# Designing a minibinder against a CheW-like protein

The target is a bacterial CheW-like domain-containing protein.

Target sequence: MLEKATQLFQDSGGKLLTFMIGGQEYGIQILEAREVVGMMPIEPVPQTPSFMKGVINLRGSIIPVIDLRIKFGMPHKDPTPESCIVKVDIQGHSTGCVVDFLVGVVTIEPKDFEESPELGANIHTDFILGMAKLDKRVIIILDMEAVLSNEELSQLTEGHRFVTREKVESAAPAS

Starting binder: PSFSAKIVFQTKDSLIIRREADGQIDYVIVLKELNGKYSIKFDEDDIEEVDSLEEALEAYKKKFPDNPEAQKLELKN

Modelled complex:
Amino acid sequence: MLEKATQLFQDSGGKLLTFMIGGQEYGIQILEAREVVGMMPIEPVPQTPSFMKGVINLRGSIIPVIDLRIKFGMPHKDPTPESCIVKVDIQGHSTGCVVDFLVGVVTIEPKDFEESPELGANIHTDFILGMAKLDKRVIIILDMEAVLSNEELSQLTEGHRFVTREKVESAAPAS
Amino acid sequence: PSFSAKIVFQTKDSLIIRREADGQIDYVIVLKELNGKYSIKFDEDDIEEVDSLEEALEAYKKKFPDNPEAQKLELKN
Repeated sequence: MLEKATQLFQDSGGKLLTFMIGGQEYGIQILEAREVVGMMPIEPVPQTPSFMKGVINLRGSIIPVIDLRIKFGMPHKDPTPESCIVKVDIQGHSTGCVVDFLVGVVTIEPKDFEESPELGANIHTDFILGMAKLDKRVIIILDMEAVLSNEELSQLTEGHRFVTREKVESAAPAS
Repeated sequence: PSFSAKIVFQTKDSLIIRREADGQIDYVIVLKELNGKYSIKFDEDDIEEVDSLEEALEAYKKKFPDNPEAQKLELKN
């Protein structure tokens, strides 16, 4: 029994927040979705992985932002007015993820869910919890705790730490 | 502060409202929870529970009583 699949149904009630990336619908457990905001200015950070777009200032918190298109090996595409940033925690670090557009919320039942199958050579399975089949929709369910390798997270955390210290000192929170 | 507001997603059990102020966009998500109540998350510390989508929309309007765009929101049948 997968511990993460149990969490989906017992803790989230089978609810997924879904969004599109590169013509494919993806979902994350609703408990993983801390908030969703539209695109906002992203400040680039030098010497970071190509999938790291930079950082944003979200209500005084400096958050690294990654581009899931690039992470998934898709061609680069400029954001549109429908593009969003989904804020999640990855191994204890608040991280924004750019997606092509927000689809909505679905509730799945265990009968709709297929655990992390071998989906072929073109799908990176180490961060795929499984998939849901709903009528005519196929939703790839991501495990956001696993979407970054330990090396990638270290690179993201080092860049984030540099910018966070400078931003905090210069933008003293008013709270 | 003033903002525009629009319902961009609705099912029998969920609702998503898009807000825009000063070029900044965010989304308010209403969900039917396991206990049968509907949650509305306005902020990490500001979550309300109600008994229906209609009550969720009313709670949203009460949160922003002086915003005419919020007051115009209507659920679809």

All structures and effects described here come from computation, and none has been measured in an experiment.

## Step 1: R to W at position 18

Swapping R to W at position 18 is predicted to diminish binding sharply. R18, on the binder's second strand, has no lasting contact with the target, yet with W there the complex can no longer be modelled with confidence. The contacts do not explain this, though a bulky aromatic ring may fit poorly where a flexible, charged chain sat. The starting design remains the running best.

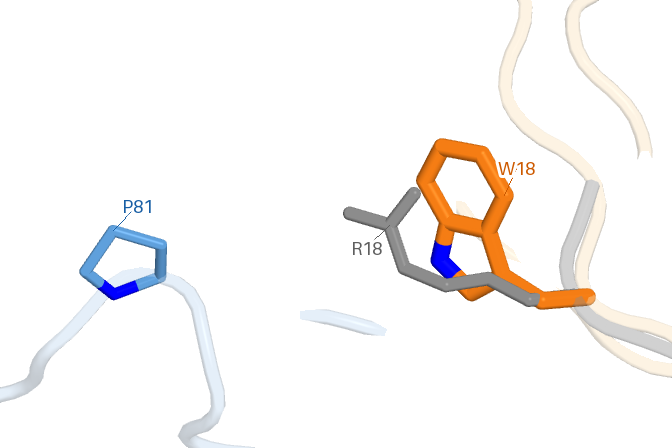
R to W at position 18 near target P81, with the variant overlaid on the earlier pose, the old side chain gray, the new one orange and the target blue. The close-ups each come from a single predicted structure, whose polar contacts are dashed; a bond that most other predictions lack is treated as absent in the text.

## Step 2: I to T at position 29

The predicted effect of I to T at position 29 is strongly negative. I29, on the third strand, only grazes the target's L17, V36 and V105, and the T variant has no reliable placement on the target. All these neighbours are hydrophobic, so a smaller, polar side chain probably suits the patch poorly. I29 stays.

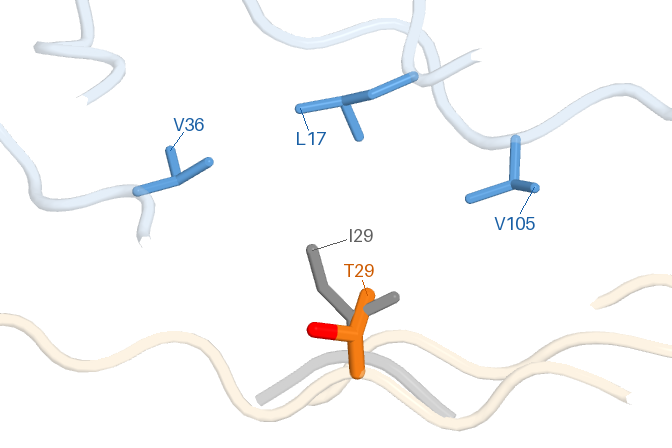
I to T at position 29, overlaid on the earlier pose, with target L17, V36 and V105.

## Step 3: L to I at position 34

With L to I at position 34, the modelled interaction gets much stronger. L34 lies in a loop and rests against target G13, whereas I34 makes no steady contact.

The gains appear elsewhere. Binder R18 and K41 form hydrogen bonds to the backbone of target P81 and A33 respectively, and binder D43 packs against target R59. Since I branches closer to the backbone than L, it may shape the loop so that the whole binder seats better. This variant becomes the running best.

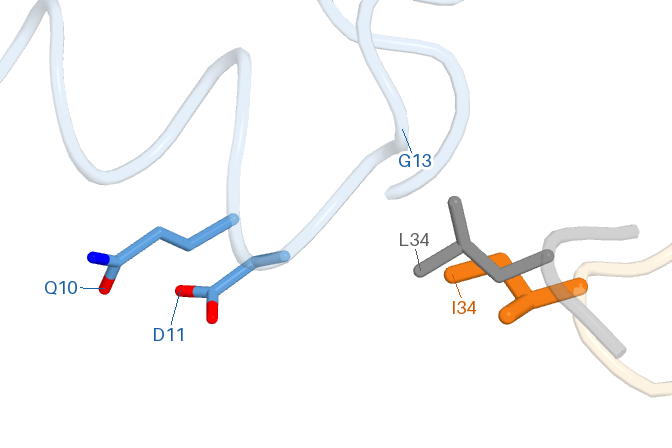
L to I at position 34, with target Q10, D11 and G13.

## Step 4: E to L at position 33

E to L at position 33 has a large negative predicted effect. E33, on the third strand, has no regular partner on the target, and the L variant yields no trustworthy complex. No lost contact accounts for that, although trading a charge for a greasy side chain could disturb the binder itself. The swap is dropped.

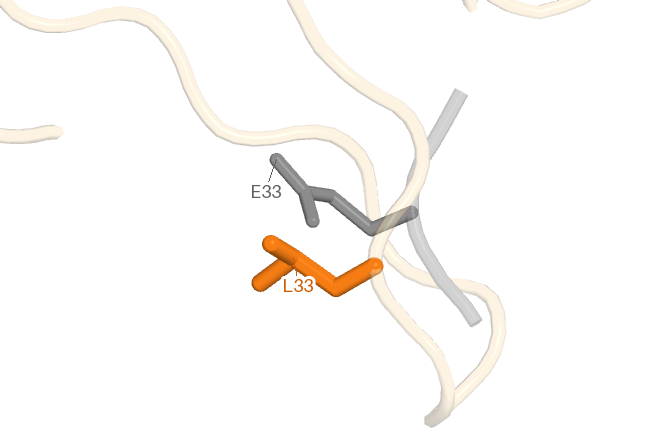
E to L at position 33, with no target residue close enough to draw.

## Step 5: F to N at position 9

Changing F to N at position 9 is predicted to boost binding. On the first strand, F9 packs against target G104 and V105. N9 keeps the G104 contact and adds a hydrogen bond to the backbone of V105, while binder S14 now packs against V105. A small amide can pair with exposed backbone on this target strand, which a phenyl ring cannot, and that may be its advantage. N9 joins I34 in the running best.

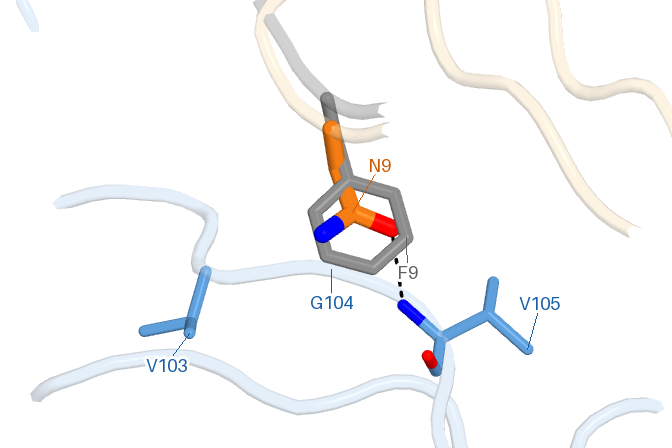
F to N at position 9, with target V103, G104 and V105.

## Step 6: L to Y at position 31

The modelled interaction gets stronger with L to Y at position 31. On the third strand, L31 packs against target I30 and V105, while Y31 lies against I30 and K15. The broad ring plausibly suits both the hydrophobic I30 and the long carbon stem of K15.

Binder I29 also settles against target L17, and binder I34 against target D11 and G13. These gains apparently outweigh the loss of the hydrogen bonds from binder N9 and K41 to the backbone of target V105 and R34. Y31 is carried forward.

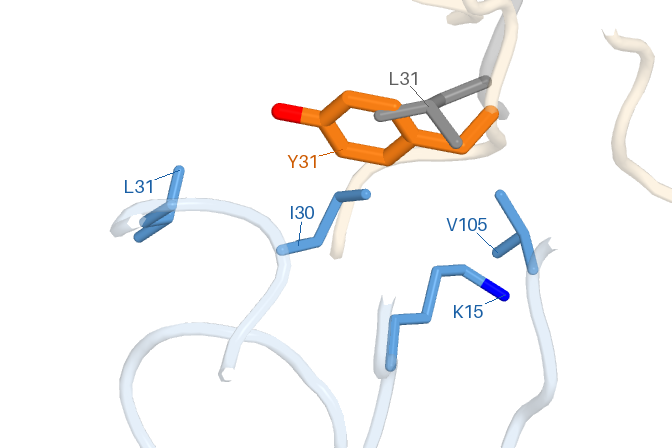
L to Y at position 31, with target K15, I30, L31 and V105.

## Step 7: D to Y at position 26

D to Y at position 26 has a neutral predicted effect. D26, on the third strand, brushes target V36 and V37, and the larger Y adds only a light touch on G38. Binder Q24 gains a hydrogen bond to the G38 backbone and packing against target M40, and binder I29 meets target V36, but with no net benefit. The running best keeps D26.

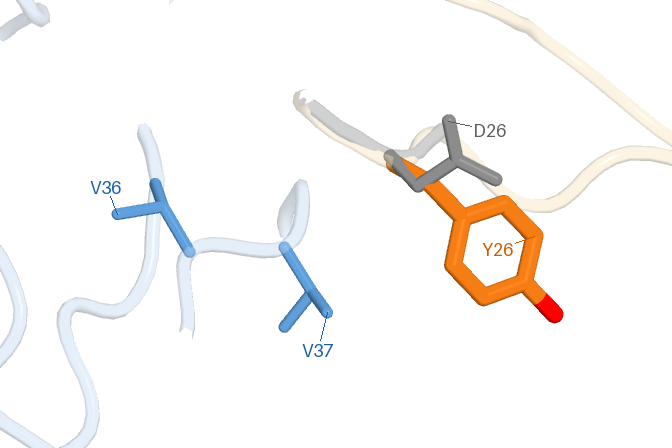
D to Y at position 26, with target V36 and V37.

## Step 8: I to V at position 16

After I to V at position 16, the modelled interaction is about as strong as before. I16, on the second strand, packs against target L102, G104 and V105, which the shorter V hardly reaches. Binder N9 picks up contact with target V103, perhaps offsetting the looser fit. I16 is retained.

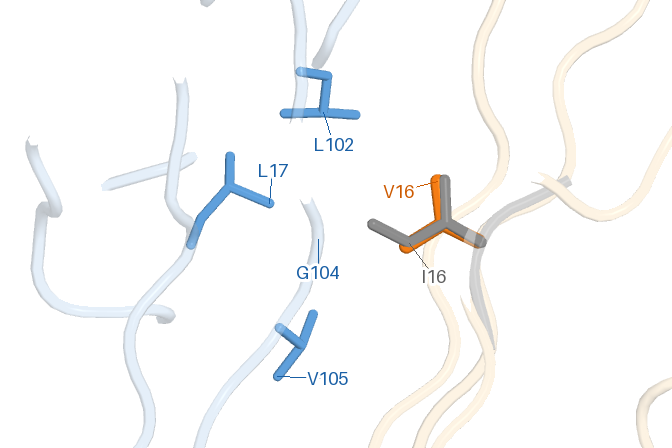
I to V at position 16, with target L17, L102, G104 and V105.

## Step 9: E to K at position 74

Swapping E to K at position 74 leaves predicted binding essentially unchanged. Neither side chain engages the target from this loop, which is probably why reversing the charge matters so little. E74 stays.

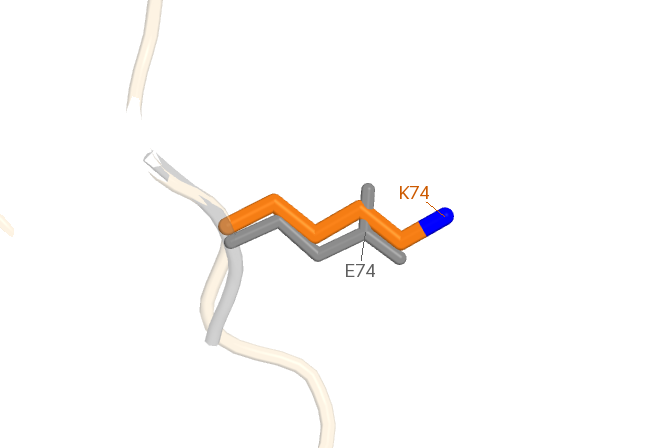
E to K at position 74, with no target residue near enough to show.

## Step 10: K to E at position 12

The predicted effect of K to E at position 12 is negligible. The residue sits in the loop between the first two strands and has no steady target contact with either charge. The swap is not kept.

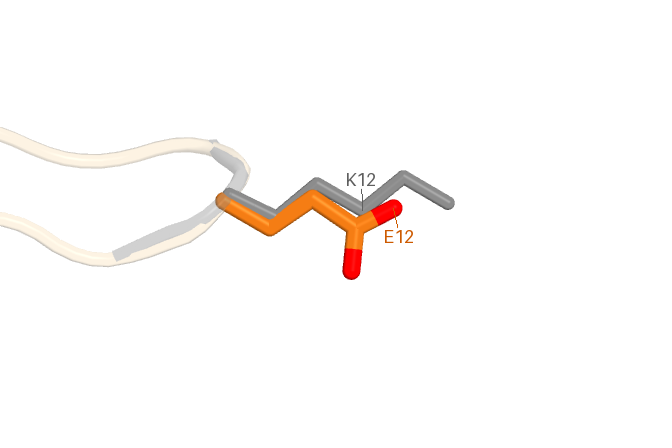
K to E at position 12, with no target residue within drawing range.

## Step 11: A to V at position 59

With A to V at position 59, the modelled interaction holds level. Neither residue has a lasting target contact from this site in the binder's first helix, so the added bulk seems simply to be tolerated. The running best is unchanged.

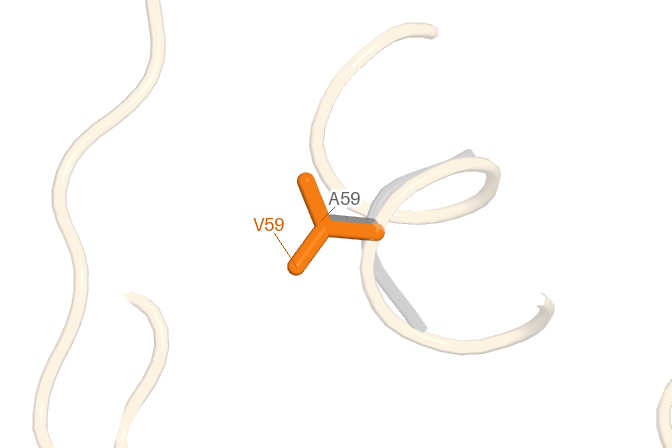
A to V at position 59, with no target residue close enough to appear.

## Step 12: Q to M at position 24

Q to M at position 24 is predicted neither to boost nor to diminish binding. Both side chains, on the third strand, only skim target M40. A hydrophobic residue could in principle pack well against methionine, but the contact here stays marginal. Q24 remains.

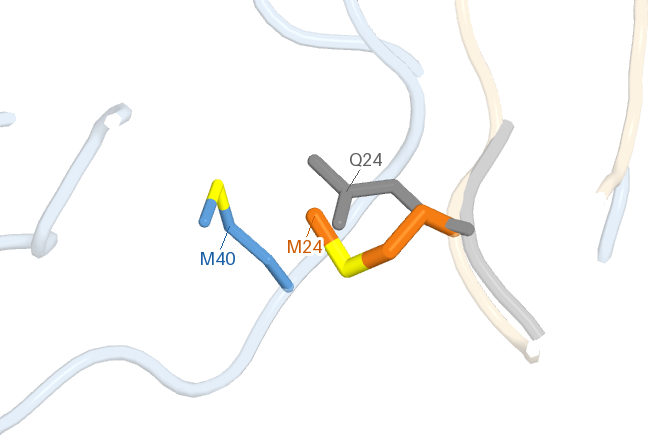
Q to M at position 24, with target M40.

## Step 13: S to D at position 14

For S to D at position 14, the predicted effect is neutral. D14, on the second strand, keeps the packing of S14 against target V105 and forms a salt bridge with target K15, while binder N9 regains its hydrogen bond to the V105 backbone. However, binder D13 loses its own bridge to K15, so the new acid appears to replace an existing partner. S14 is kept.

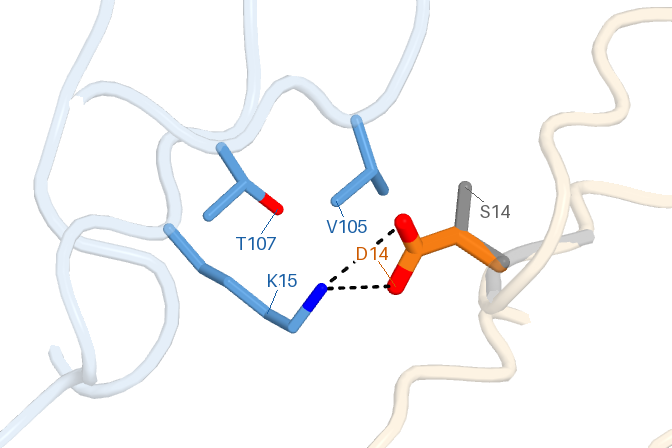
S to D at position 14, with target K15, V105 and T107.

## Step 14: T to P at position 11

T to P at position 11 is predicted to diminish binding. T11, on the first strand, lightly touches target V105, and P11 grazes V103 and G104 instead. Binder S14 and Y31 gain contacts with V105, but N9 loses its packing on G104, D13 its salt bridge to target K15, and R18 its hydrogen bond to target P81. Proline is rigid and lacks a backbone NH, so it probably distorts the strand and shifts the binder. The swap is discarded.

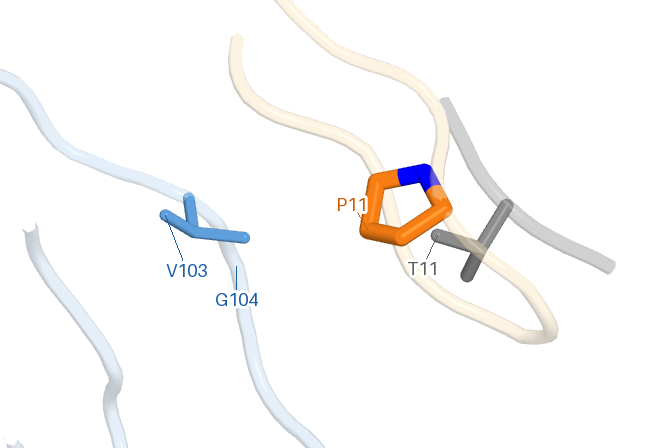
T to P at position 11, with the old binder overlaid on the new pose and target V103 and G104 shown.

## Step 15: Y to F at position 31

The modelled interaction barely changes with Y to F at position 31. F packs against target K15 and I30 just as Y does, and binder N9 recovers its hydrogen bond to the backbone of target V105. This suggests that the ring, more than the hydroxyl, gives Y its edge over L. The running best keeps Y31.

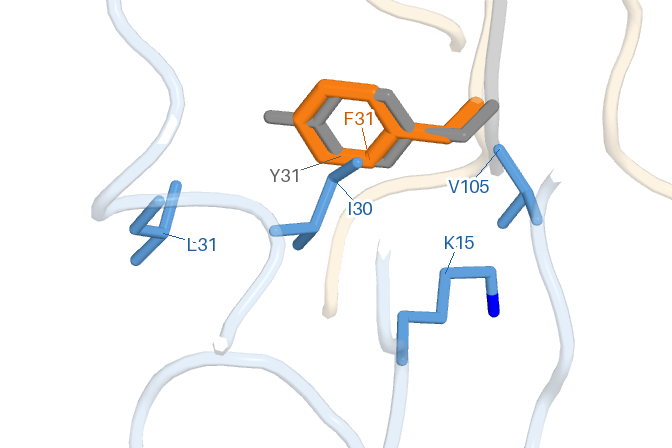
Y to F at position 31, with target K15, I30, L31 and V105.

## Step 16: E to F at position 44

With E to F at position 44, the modelled interaction gets weaker. From its loop, E44 packs against target R34 and forms salt bridges with R34 and K87, despite lying near the target's acidic E35 and D89. F44 keeps only the packing, and binder D43 loses contact with target E35. The bridges are evidently worth more than relief from like-charge repulsion. E44 stays.

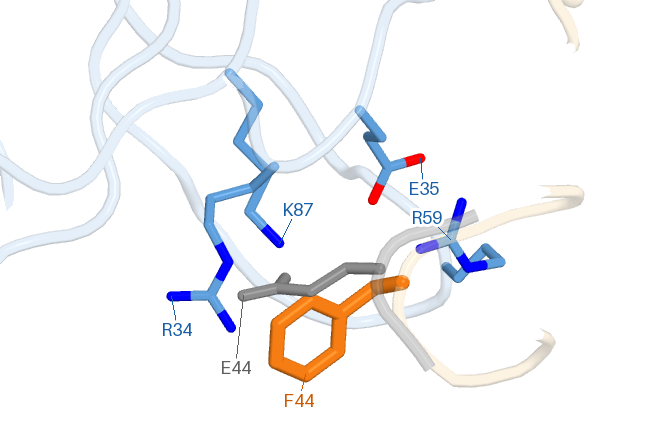
E to F at position 44, with target R34, E35, R59 and K87.

## The resulting design

The best design overall carries F to N at position 9, L to Y at position 31 and L to I at position 34. It is predicted to bind much more strongly than the starting binder, with a confidently modelled interface.

Final binder: PSFSAKIVNQTKDSLIIRREADGQIDYVIVYKEINGKYSIKFDEDDIEEVDSLEEALEAYKKKFPDNPEAQKLELKN

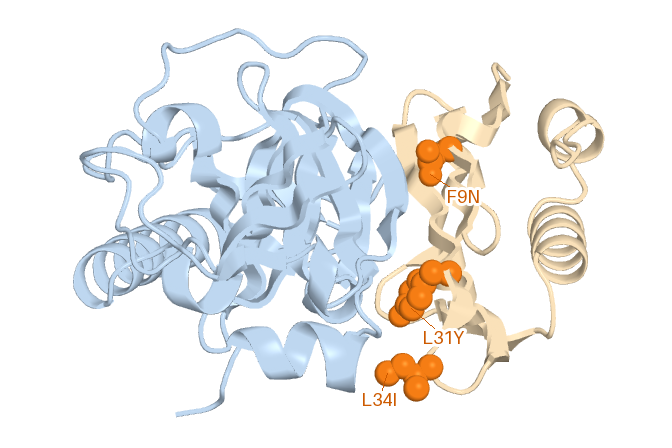
The final complex, with the target pale blue, the binder pale orange and the side chains that differ from the start as orange spheres.

## What this target wants from a binder

The predictions favor a binder that pairs with the edge of a target strand. Binder I25 and Y27, neither of which was varied, make backbone hydrogen bonds with target G38 and V36, and Y27 packs against target V36, V37, C84 and L102. Nearby, the models favor hydrophobic side chains: I at binder position 29 against target L17, I or V at 16 near target L102, and an aromatic ring at 31 against target K15 and I30. In the loop at 34, I is preferred to L.

Polar groups suit the surrounding sites. N at binder position 9 can reach target backbone, at V103 in the final model, while binder R18 and K41 bond to the backbone of target P81 and A33. The predictions favor an acid at 44 for target R34 and K87, and binder D13 already supplies one for target K15, with no gain from another at 14.

The swaps to avoid, by these predictions, are P at binder position 11, W at 18, T at 29, L at 33 and F at 44. Those tried at 12, 24, 26, 59 and 74 make little predicted difference. A lack of direct contact does not make a position safe to change, as the swaps at 18 and 33 show.